Student: The target is a TFIIB-type domain-containing protein from Terriglobia, possibly just one domain of it, and the binder is an antibody Fv.

Target: MKTRKLEIACPQCGSKEVFYSCTPGCCFNHVCSDCGTTFEPATTATGRTAQGIIPPDPLPDATDPTAECARCTSTEVYMTPDGACVCAKCGSLLTLELTEIAPG

Starting design: VH: QVQLVQSGAEVKKPGASVKVSCKASGYTFISPYSNWMRQAPGQGLEWMGWINTNRGTTKYADKFQGRVTFTLDTSISTAYMELSRLRSDDTAVYYCARKNRRIDALAYWGQGTLVTVSS VL: DVVMTQSPLSLPVTLGQPASISCRSSQSVVSLMGKNWLHWYLQKPGQSPQLLIYKASNRASGVPDRFSGSGSGTDFTLKISRVEAEDVGVYYCMQDMEYPYTFGQGTKLEIK

Here is the predicted structure of the unmutated complex.
Amino acid sequence: MKTRKLEIACPQCGSKEVFYSCTPGCCFNHVCSDCGTTFEPATTATGRTAQGIIPPDPLPDATDPTAECARCTSTEVYMTPDGACVCAKCGSLLTLELTEIAPG
Amino acid sequence: QVQLVQSGAEVKKPGASVKVSCKASGYTFISPYSNWMRQAPGQGLEWMGWINTNRGTTKYADKFQGRVTFTLDTSISTAYMELSRLRSDDTAVYYCARKNRRIDALAYWGQGTLVTVSS
Amino acid sequence: DVVMTQSPLSLPVTLGQPASISCRSSQSVVSLMGKNWLHWYLQKPGQSPQLLIYKASNRASGVPDRFSGSGSGTDFTLKISRVEAEDVGVYYCMQDMEYPYTFGQGTKLEIK
Repeated sequence: MKTRKLEIACPQCGSKEVFYSCTPGCCFNHVCSDCGTTFEPATTATGRTAQGIIPPDPLPDATDPTAECARCTSTEVYMTPDGACVCAKCGSLLTLELTEIAPG
Repeated sequence: QVQLVQSGAEVKKPGASVKVSCKASGYTFISPYSNWMRQAPGQGLEWMGWINTNRGTTKYADKFQGRVTFTLDTSISTAYMELSRLRSDDTAVYYCARKNRRIDALAYWGQGTLVTVSS
Repeated sequence: DVVMTQSPLSLPVTLGQPASISCRSSQSVVSLMGKNWLHWYLQKPGQSPQLLIYKASNRASGVPDRFSGSGSGTDFTLKISRVEAEDVGVYYCMQDMEYPYTFGQGTKLEIK
């Protein structure tokens, strides 16, 4: 199964200009560069598994969207050809949920 | 810099409970899963489970299921581990630890909390 | 549970000499992508464990290049090319491929 890096649209404005950003003095998880909304992608395990996972080439970089597997906590979570998510460590098929981070 | 600061040492009698805190500060590539380990004097490390500090979901090692509870106070970025019905063999240093998300390994550890259980 | 077995448990070494620590898992710790979910930690006297090597062979940030890890599947080795006084402590291997996460018994490195 050939995979690609996570594609996440801002839950507020729909922009795909979304980046993982966690720098000193600022930990917003993900930031939409168009509207400034900050949020966390989270996964839920479907209970199904997949095999033969081929990771994205190139692999995601430091600012690409990232999520953790709900089953094994690995960050090796990628998109399947049909738009679902899969963990490359344990094979769990996952659904993606976005949670807006309240201003502190 | 990521720091995990734990509550101070505790002395307990058998049958009591203990609640250890772990306050996170900093956040460079920190995983939301707060793991808990313990280490008896002169012994190795033992994983107790984790709590997802964003969602509140938990995983407990079977050995501790029913005696350990992980909780959160998100307003102060703090996770808690409570161990009940303490026995003398629960005497240990208790650690919280979190992954660095880029390397996907437990890279951030608290300083440890000594819990002594004695009559 | 995955049992992690280290050898030796006690490792006296002369300053400047090499050291080698073995870790064997009771089952494979390899993921579907072929990565080894085996990590090495050093616990210096009175301190928390510190990550040295992650996923068998990758040095953590700030770890000197005299530390190296190798192996795959069930057999893993940590090597120190030239032991320094600051390397004293207990070394642990750890797997997080399967729940529960498990550690080896530890290898106490001492300067003789």

Where do they meet?

Tutor: Mostly on the target's loops. These structures and binding outcomes are predictions, with no measured affinities behind them. Numbering runs sequentially along each chain.

The heavy-chain CDRs gather around target E68 and the stretch from T73 to T75, also reaching Y20, G25 to C27, E40 and A42. The light chain meets target E76, A88 and K89.

Student: What does heavy-chain F29Y+R55K+R101Y do?

Tutor: Predicted binding is much weaker, so the start remains our working design. There, heavy-chain F29 grazes target Y20, R55 rests on target A42, and R101 forms a salt bridge with target E68 and hydrogen bonds with T66 and T75. Losing that charge pair could matter, but the variant has no reliable pose to inspect.

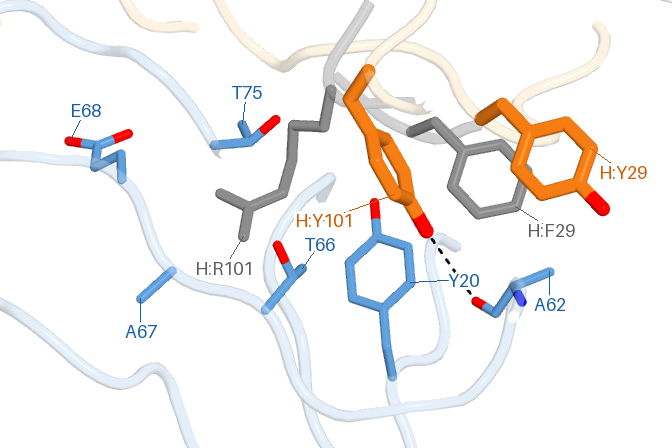
Heavy-chain R101Y and F29Y near target Y20, T66 and E68, with old side chains gray, new ones orange and target residues blue. The close-ups each come from a single predicted structure, whose polar contacts are dashed; the text goes by what most predictions agree on, which may be fewer bonds.

Student: And heavy-chain R101P + light-chain M33F?

Tutor: That is predicted to be very harmful, and the model cannot place the antibody with confidence. Proline removes arginine's charge and constrains the CDR-H3 backbone. Phenylalanine might crowd target P55 and A88, where methionine sits. Either could be responsible.

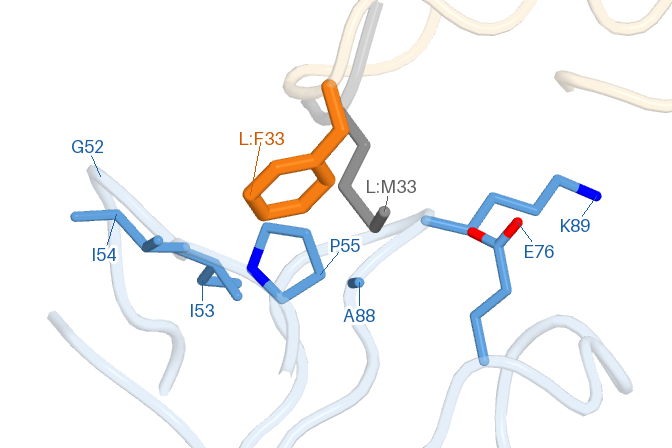
Light-chain M33F, overlaid on the earlier pose, near target I53, P55 and A88.

Student: How about light-chain L32F+W37Y?

Tutor: Predicted binding is weaker. Phenylalanine turns leucine's glancing contacts into packing on target A50, I53 and C90, while tyrosine hydrogen-bonds to target E76 instead of packing against it. Light-chain Y99 loses its bond to the target R71 backbone, which may offset those gains.

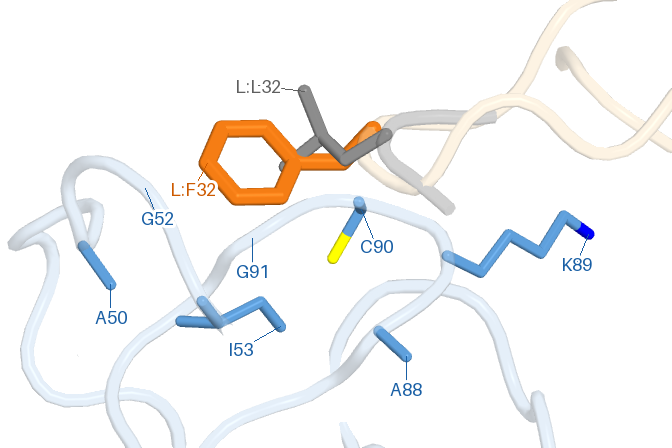
Light-chain L32F beside target A50, I53 and C90.

Student: What happens with heavy-chain Y27D+D104S?

Tutor: The pair is predicted to be strongly deleterious, leaving no dependable pose. Heavy-chain Y27 normally lies across target G25 to C27, and D104 hydrogen-bonds to target S74 and the T75 backbone. Smaller side chains may preserve neither arrangement.

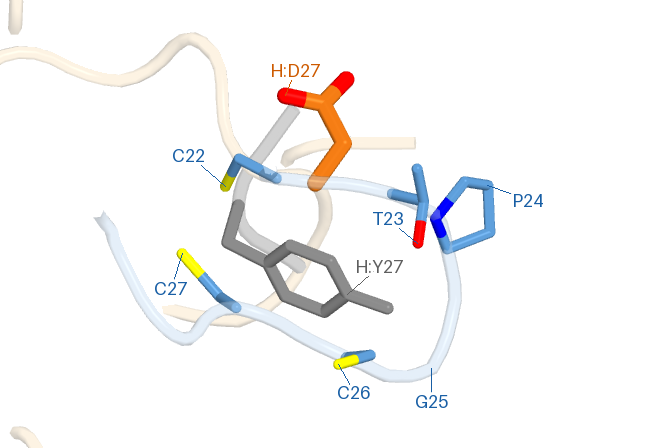
Heavy-chain Y27D, overlaid on the earlier pose, near target G25, C26 and C27.

Student: And heavy-chain I30L+K99F+D104T?

Tutor: Predicted binding is far weaker, with the placement uncertain. Heavy-chain I30 only brushes target Y20, but K99 and D104 hydrogen-bond along target T73 to T75. Phenylalanine cannot replace lysine's bond and threonine lacks the carboxylate, so I suspect those CDR-H3 changes.

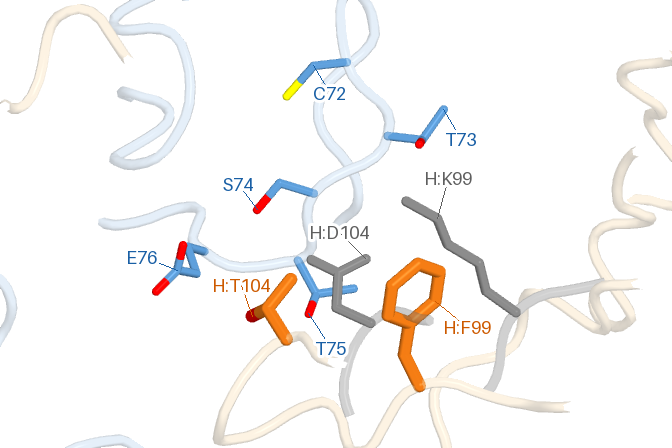
Heavy-chain D104T and K99F beside target T73, S74 and T75.

Student: What about heavy-chain D104S alone?

Tutor: Even alone it is predicted to be very harmful, and no trustworthy complex emerges. Serine is probably too short, and lacks the charge, to hold target S74 and T75 as aspartate does. This change could suffice to explain the Y27D+D104S result, so Y27D's own effect stays unknown.

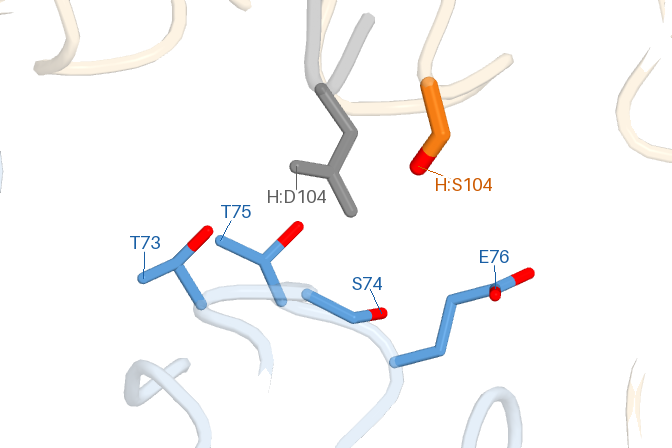
Heavy-chain D104S near target S74 and T75.

Student: How does heavy-chain Y33F + light-chain M33V fare?

Tutor: Predicted binding is stronger, and this becomes the working design. Phenylalanine keeps tyrosine's packing on target E68 and T73. Valine keeps methionine's contacts with target P55 and A88 and adds I53, suggesting that a compact, branched side chain suits this hydrophobic patch. Heavy-chain R101 loses its bond to target T66 and its packing on T75. Neither change can take sole credit.

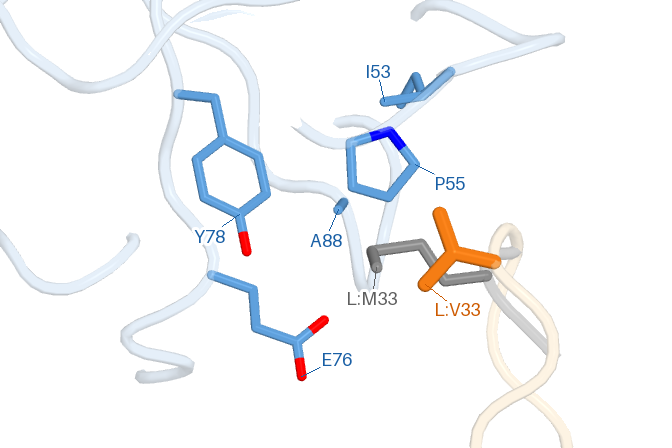
Light-chain M33V among target I53, P55 and A88.

Student: Next, heavy-chain W50H + light-chain S31Q+V33A?

Tutor: This design has much weaker predicted binding. Histidine scarcely reaches target T73, where tryptophan packs, and alanine largely vacates valine's patch. Glutamine adds target C90 to the K89 contact, but the whole pose shifts. The smaller side chains plausibly leave it undersupported.

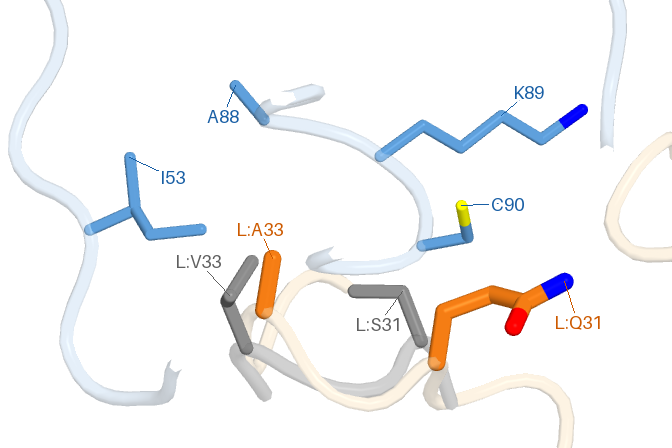
Light-chain V33A and S31Q near target I53, A88, K89 and C90, with the old binder overlaid on the new pose.

Student: And heavy-chain R101I + light-chain S31D?

Tutor: Together they are predicted to be neutral, and are not kept. Isoleucine gives up the salt bridge to target E68 but retains the Y20 contact and T75 backbone bond, adding packing on F28 and T75 that may compensate. Aspartate still touches target K89, though near the like-charged E76.

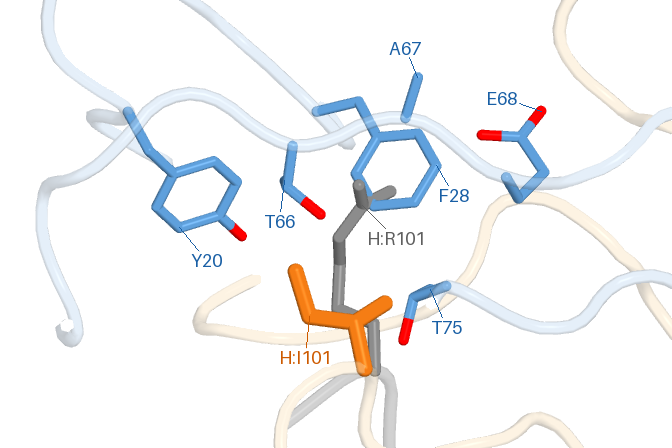
Heavy-chain R101I among target Y20, F28, E68 and T75.

Student: What of heavy-chain F33T + light-chain S31D+M97E?

Tutor: Predicted binding is about the same, so the working design stands. Threonine trades ring packing for a hydrogen bond to target E68, glutamate trades packing on target K89 for a backbone bond, and aspartate again lies near target E76. Heavy-chain S31 gains a bond to target E68, while heavy-chain R101 moves its salt bridge to target E40. These exchanges seem to cancel.

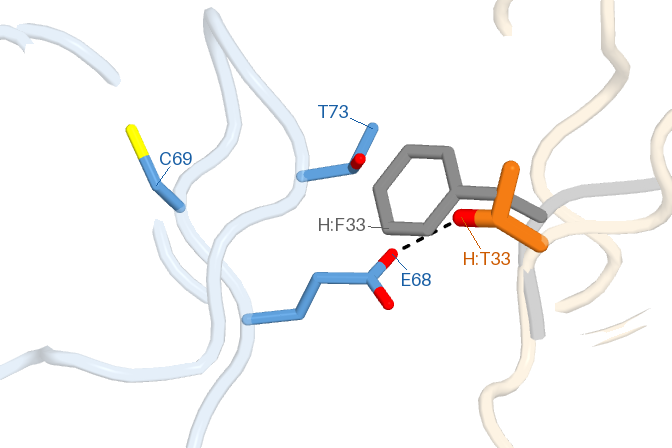
Heavy-chain F33T near target E68, C69 and T73.

Student: And light-chain W37Y by itself?

Tutor: It is predicted to be deleterious. This framework position still packs on target K89 and gains hydrogen bonds to S74 and E76, so the contacts don't explain the loss. Perhaps tryptophan's larger ring fills the space better.

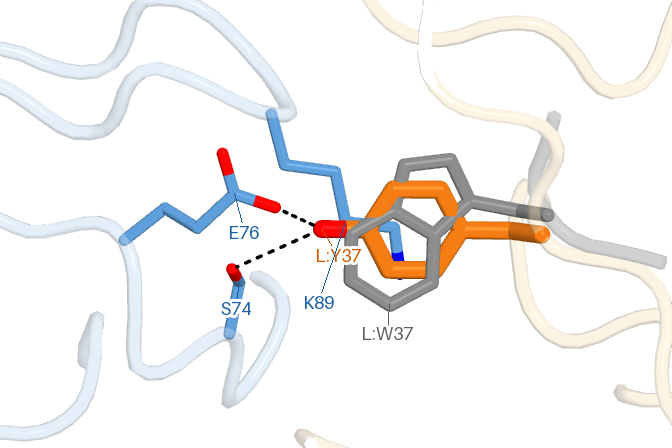
Light-chain W37Y beside target S74, E76 and K89.

Student: What comes of heavy-chain F29A+N54L + light-chain Y101W?

Tutor: The combination is predicted to be beneficial, and all three changes join the working design. Leucine extends asparagine's packing on target E40 to A42, and tryptophan presses on target T73, which tyrosine only skims. Alanine gives up most of the contact with target Y20. The added packing may outweigh that, though the contributions can't be separated.

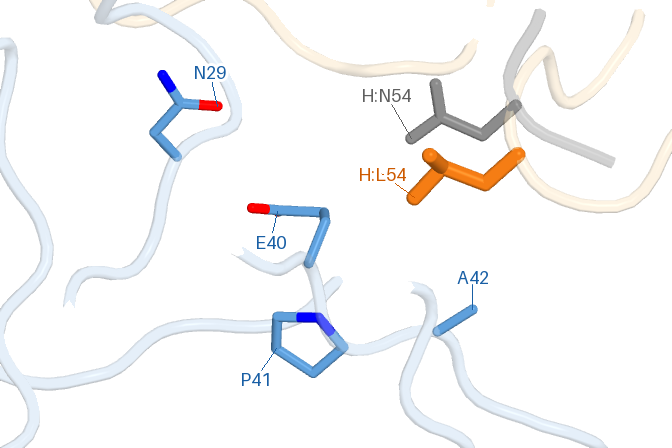
Heavy-chain N54L near target E40, P41 and A42.

Student: How about heavy-chain F33L+R98N + light-chain Y99R?

Tutor: Predicted binding is much weaker, without a credible pose. The changes remove the ring against target E68 and T73 and replace the tyrosine bonded to the target R71 backbone. Heavy-chain R98 has no consistent target contact, but might support the shape of CDR-H3.

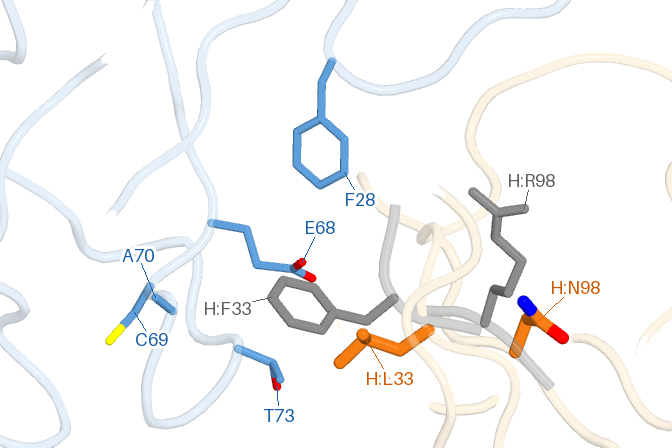
Heavy-chain F33L and R98N with target E68, C69 and T73.

Student: And heavy-chain R101I + light-chain V33M?

Tutor: That is predicted to be strongly harmful. In the working design, arginine bridges to both target E40 and E68, and isoleucine exchanges these for packing on F28 and T75. Methionine loses valine's contact with target I53, and heavy-chain D104 loses a bond to target T75. Since R101I also appears in a neutral pair, the cost may come from methionine or from arginine's larger role here.

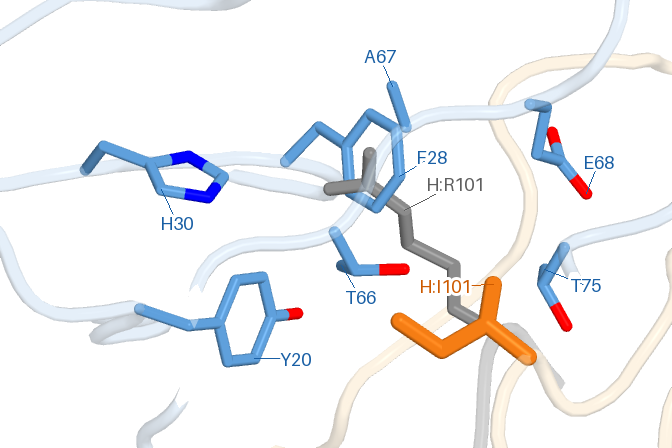
Heavy-chain R101I near target Y20, F28, E68 and T75.

Student: What does heavy-chain P32S do?

Tutor: It is predicted to be helpful and is carried forward. Proline merely rests against target E68, whereas serine hydrogen-bonds to it through both backbone and side chain, and neighbouring heavy-chain S31 joins in. Proline has no backbone NH, so supplying donors to the carboxylate is the likely benefit.

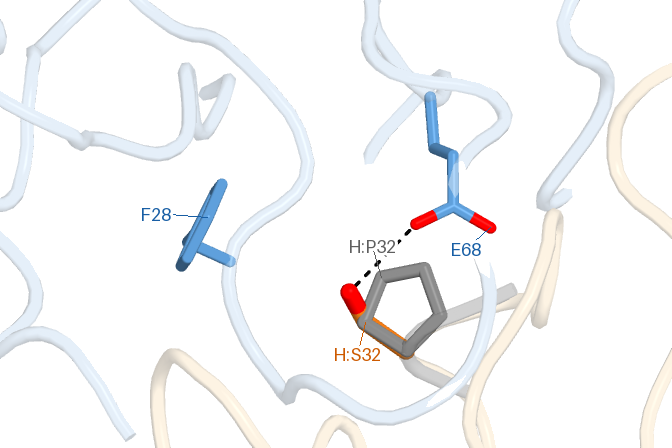
Heavy-chain P32S beside target F28 and E68.

Student: Then heavy-chain F33Y + light-chain M97Q?

Tutor: The pair is predicted to be harmless but no improvement, and is not adopted. Tyrosine keeps the ring contacts and adds a bond to the target C69 backbone, while glutamine loses most of methionine's packing on target K89. The effects may balance, or both be small.

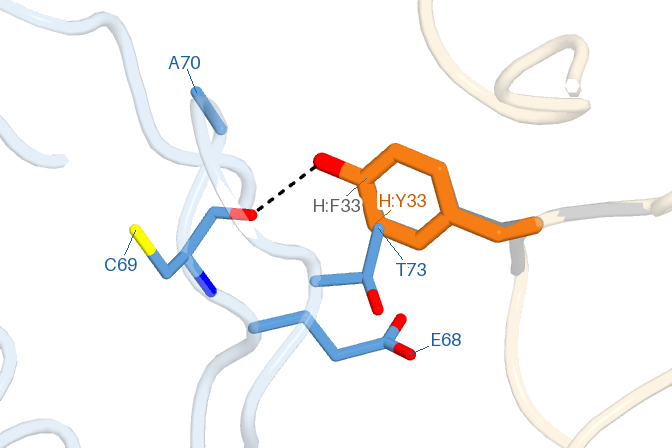
Heavy-chain F33Y near target E68, C69 and T73.

Student: And heavy-chain F33Q?

Tutor: Here predicted binding is weaker. Glutamine still packs on target T73 but no longer on E68, which also loses its bond from heavy-chain S31. The ring may help hold this loop against the glutamate.

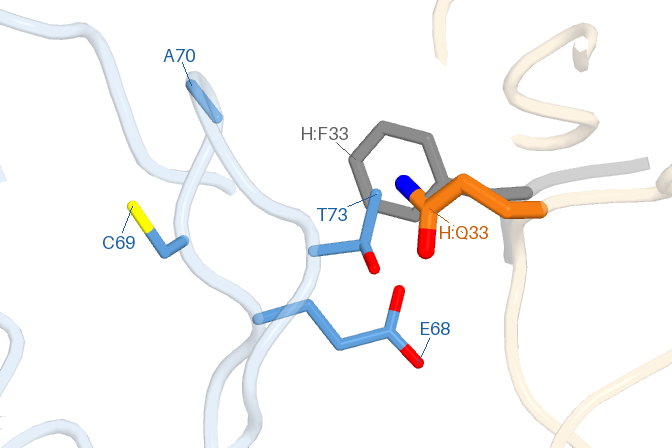
Heavy-chain F33Q beside target E68 and T73.

Student: What about heavy-chain F33M + light-chain D96N?

Tutor: They are predicted to be deleterious. Methionine likewise keeps target T73 and loses E68. Asparagine preserves the backbone bond to target K89 but removes a negative charge near it. Heavy-chain D104 also loses its bond to target S74, so several causes are possible.

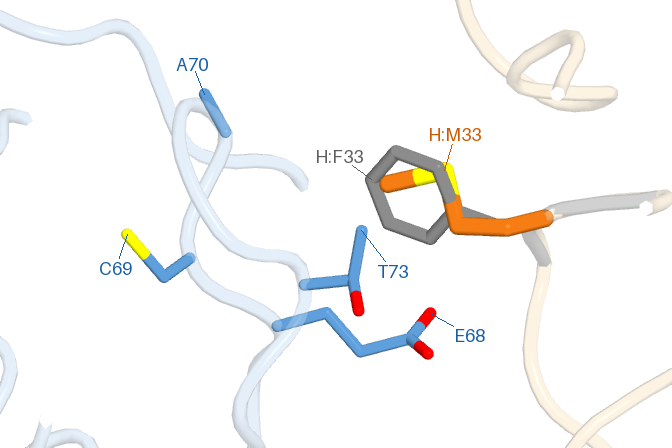
Heavy-chain F33M near target E68 and T73.

Student: Which design is best overall?

Tutor: The one carrying heavy-chain F29A+P32S+Y33F+N54L and light-chain M33V+Y101W. Its predicted binding is much stronger than the start's, and its interface is modelled with confidence.

Final design: VH: QVQLVQSGAEVKKPGASVKVSCKASGYTAISSFSNWMRQAPGQGLEWMGWINTLRGTTKYADKFQGRVTFTLDTSISTAYMELSRLRSDDTAVYYCARKNRRIDALAYWGQGTLVTVSS VL: DVVMTQSPLSLPVTLGQPASISCRSSQSVVSLVGKNWLHWYLQKPGQSPQLLIYKASNRASGVPDRFSGSGSGTDFTLKISRVEAEDVGVYYCMQDMEYPWTFGQGTKLEIK

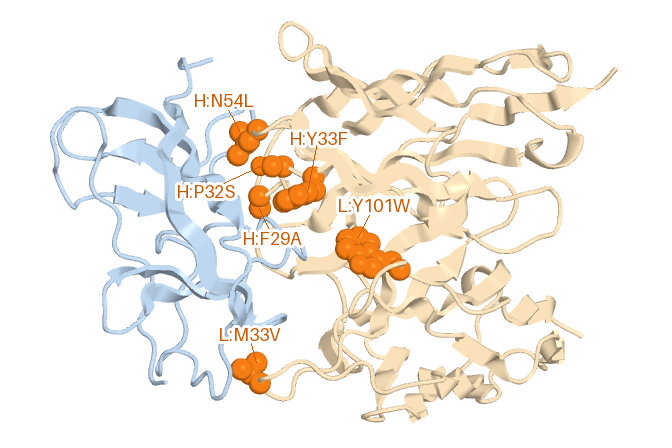
The whole final complex, with the target pale blue, the binder pale orange and side chains that differ from the start as orange spheres.

Student: So what does this target want from a binder?

Tutor: The clearest lessons come from single changes. The predictions favor aspartate at heavy-chain 104 to bond with target S74 and T75, serine over proline at heavy-chain 32 to donate bonds to target E68, and tryptophan over tyrosine at light-chain 37, against target K89.

At heavy-chain 33 they favor an aromatic ring spanning target E68 and T73, although threonine, which bonds to E68, is tolerated in one combination. With less certainty, grouped changes point to valine at light-chain 33 for target I53, P55 and A88, tryptophans at heavy-chain 50 and light-chain 101 around target T73, and leucine at heavy-chain 54 against target E40.

The best model also keeps basic partners for the target's acids: heavy-chain R101 for E40 and E68, and light-chain K35 and K55, never varied, for E76. Heavy-chain K99 holds target T73.

The predictions argue against shortening heavy-chain D104, putting glutamine or methionine at heavy-chain 33, and assuming that an extra hydrogen bond will repay the loss of a well-fitted side chain.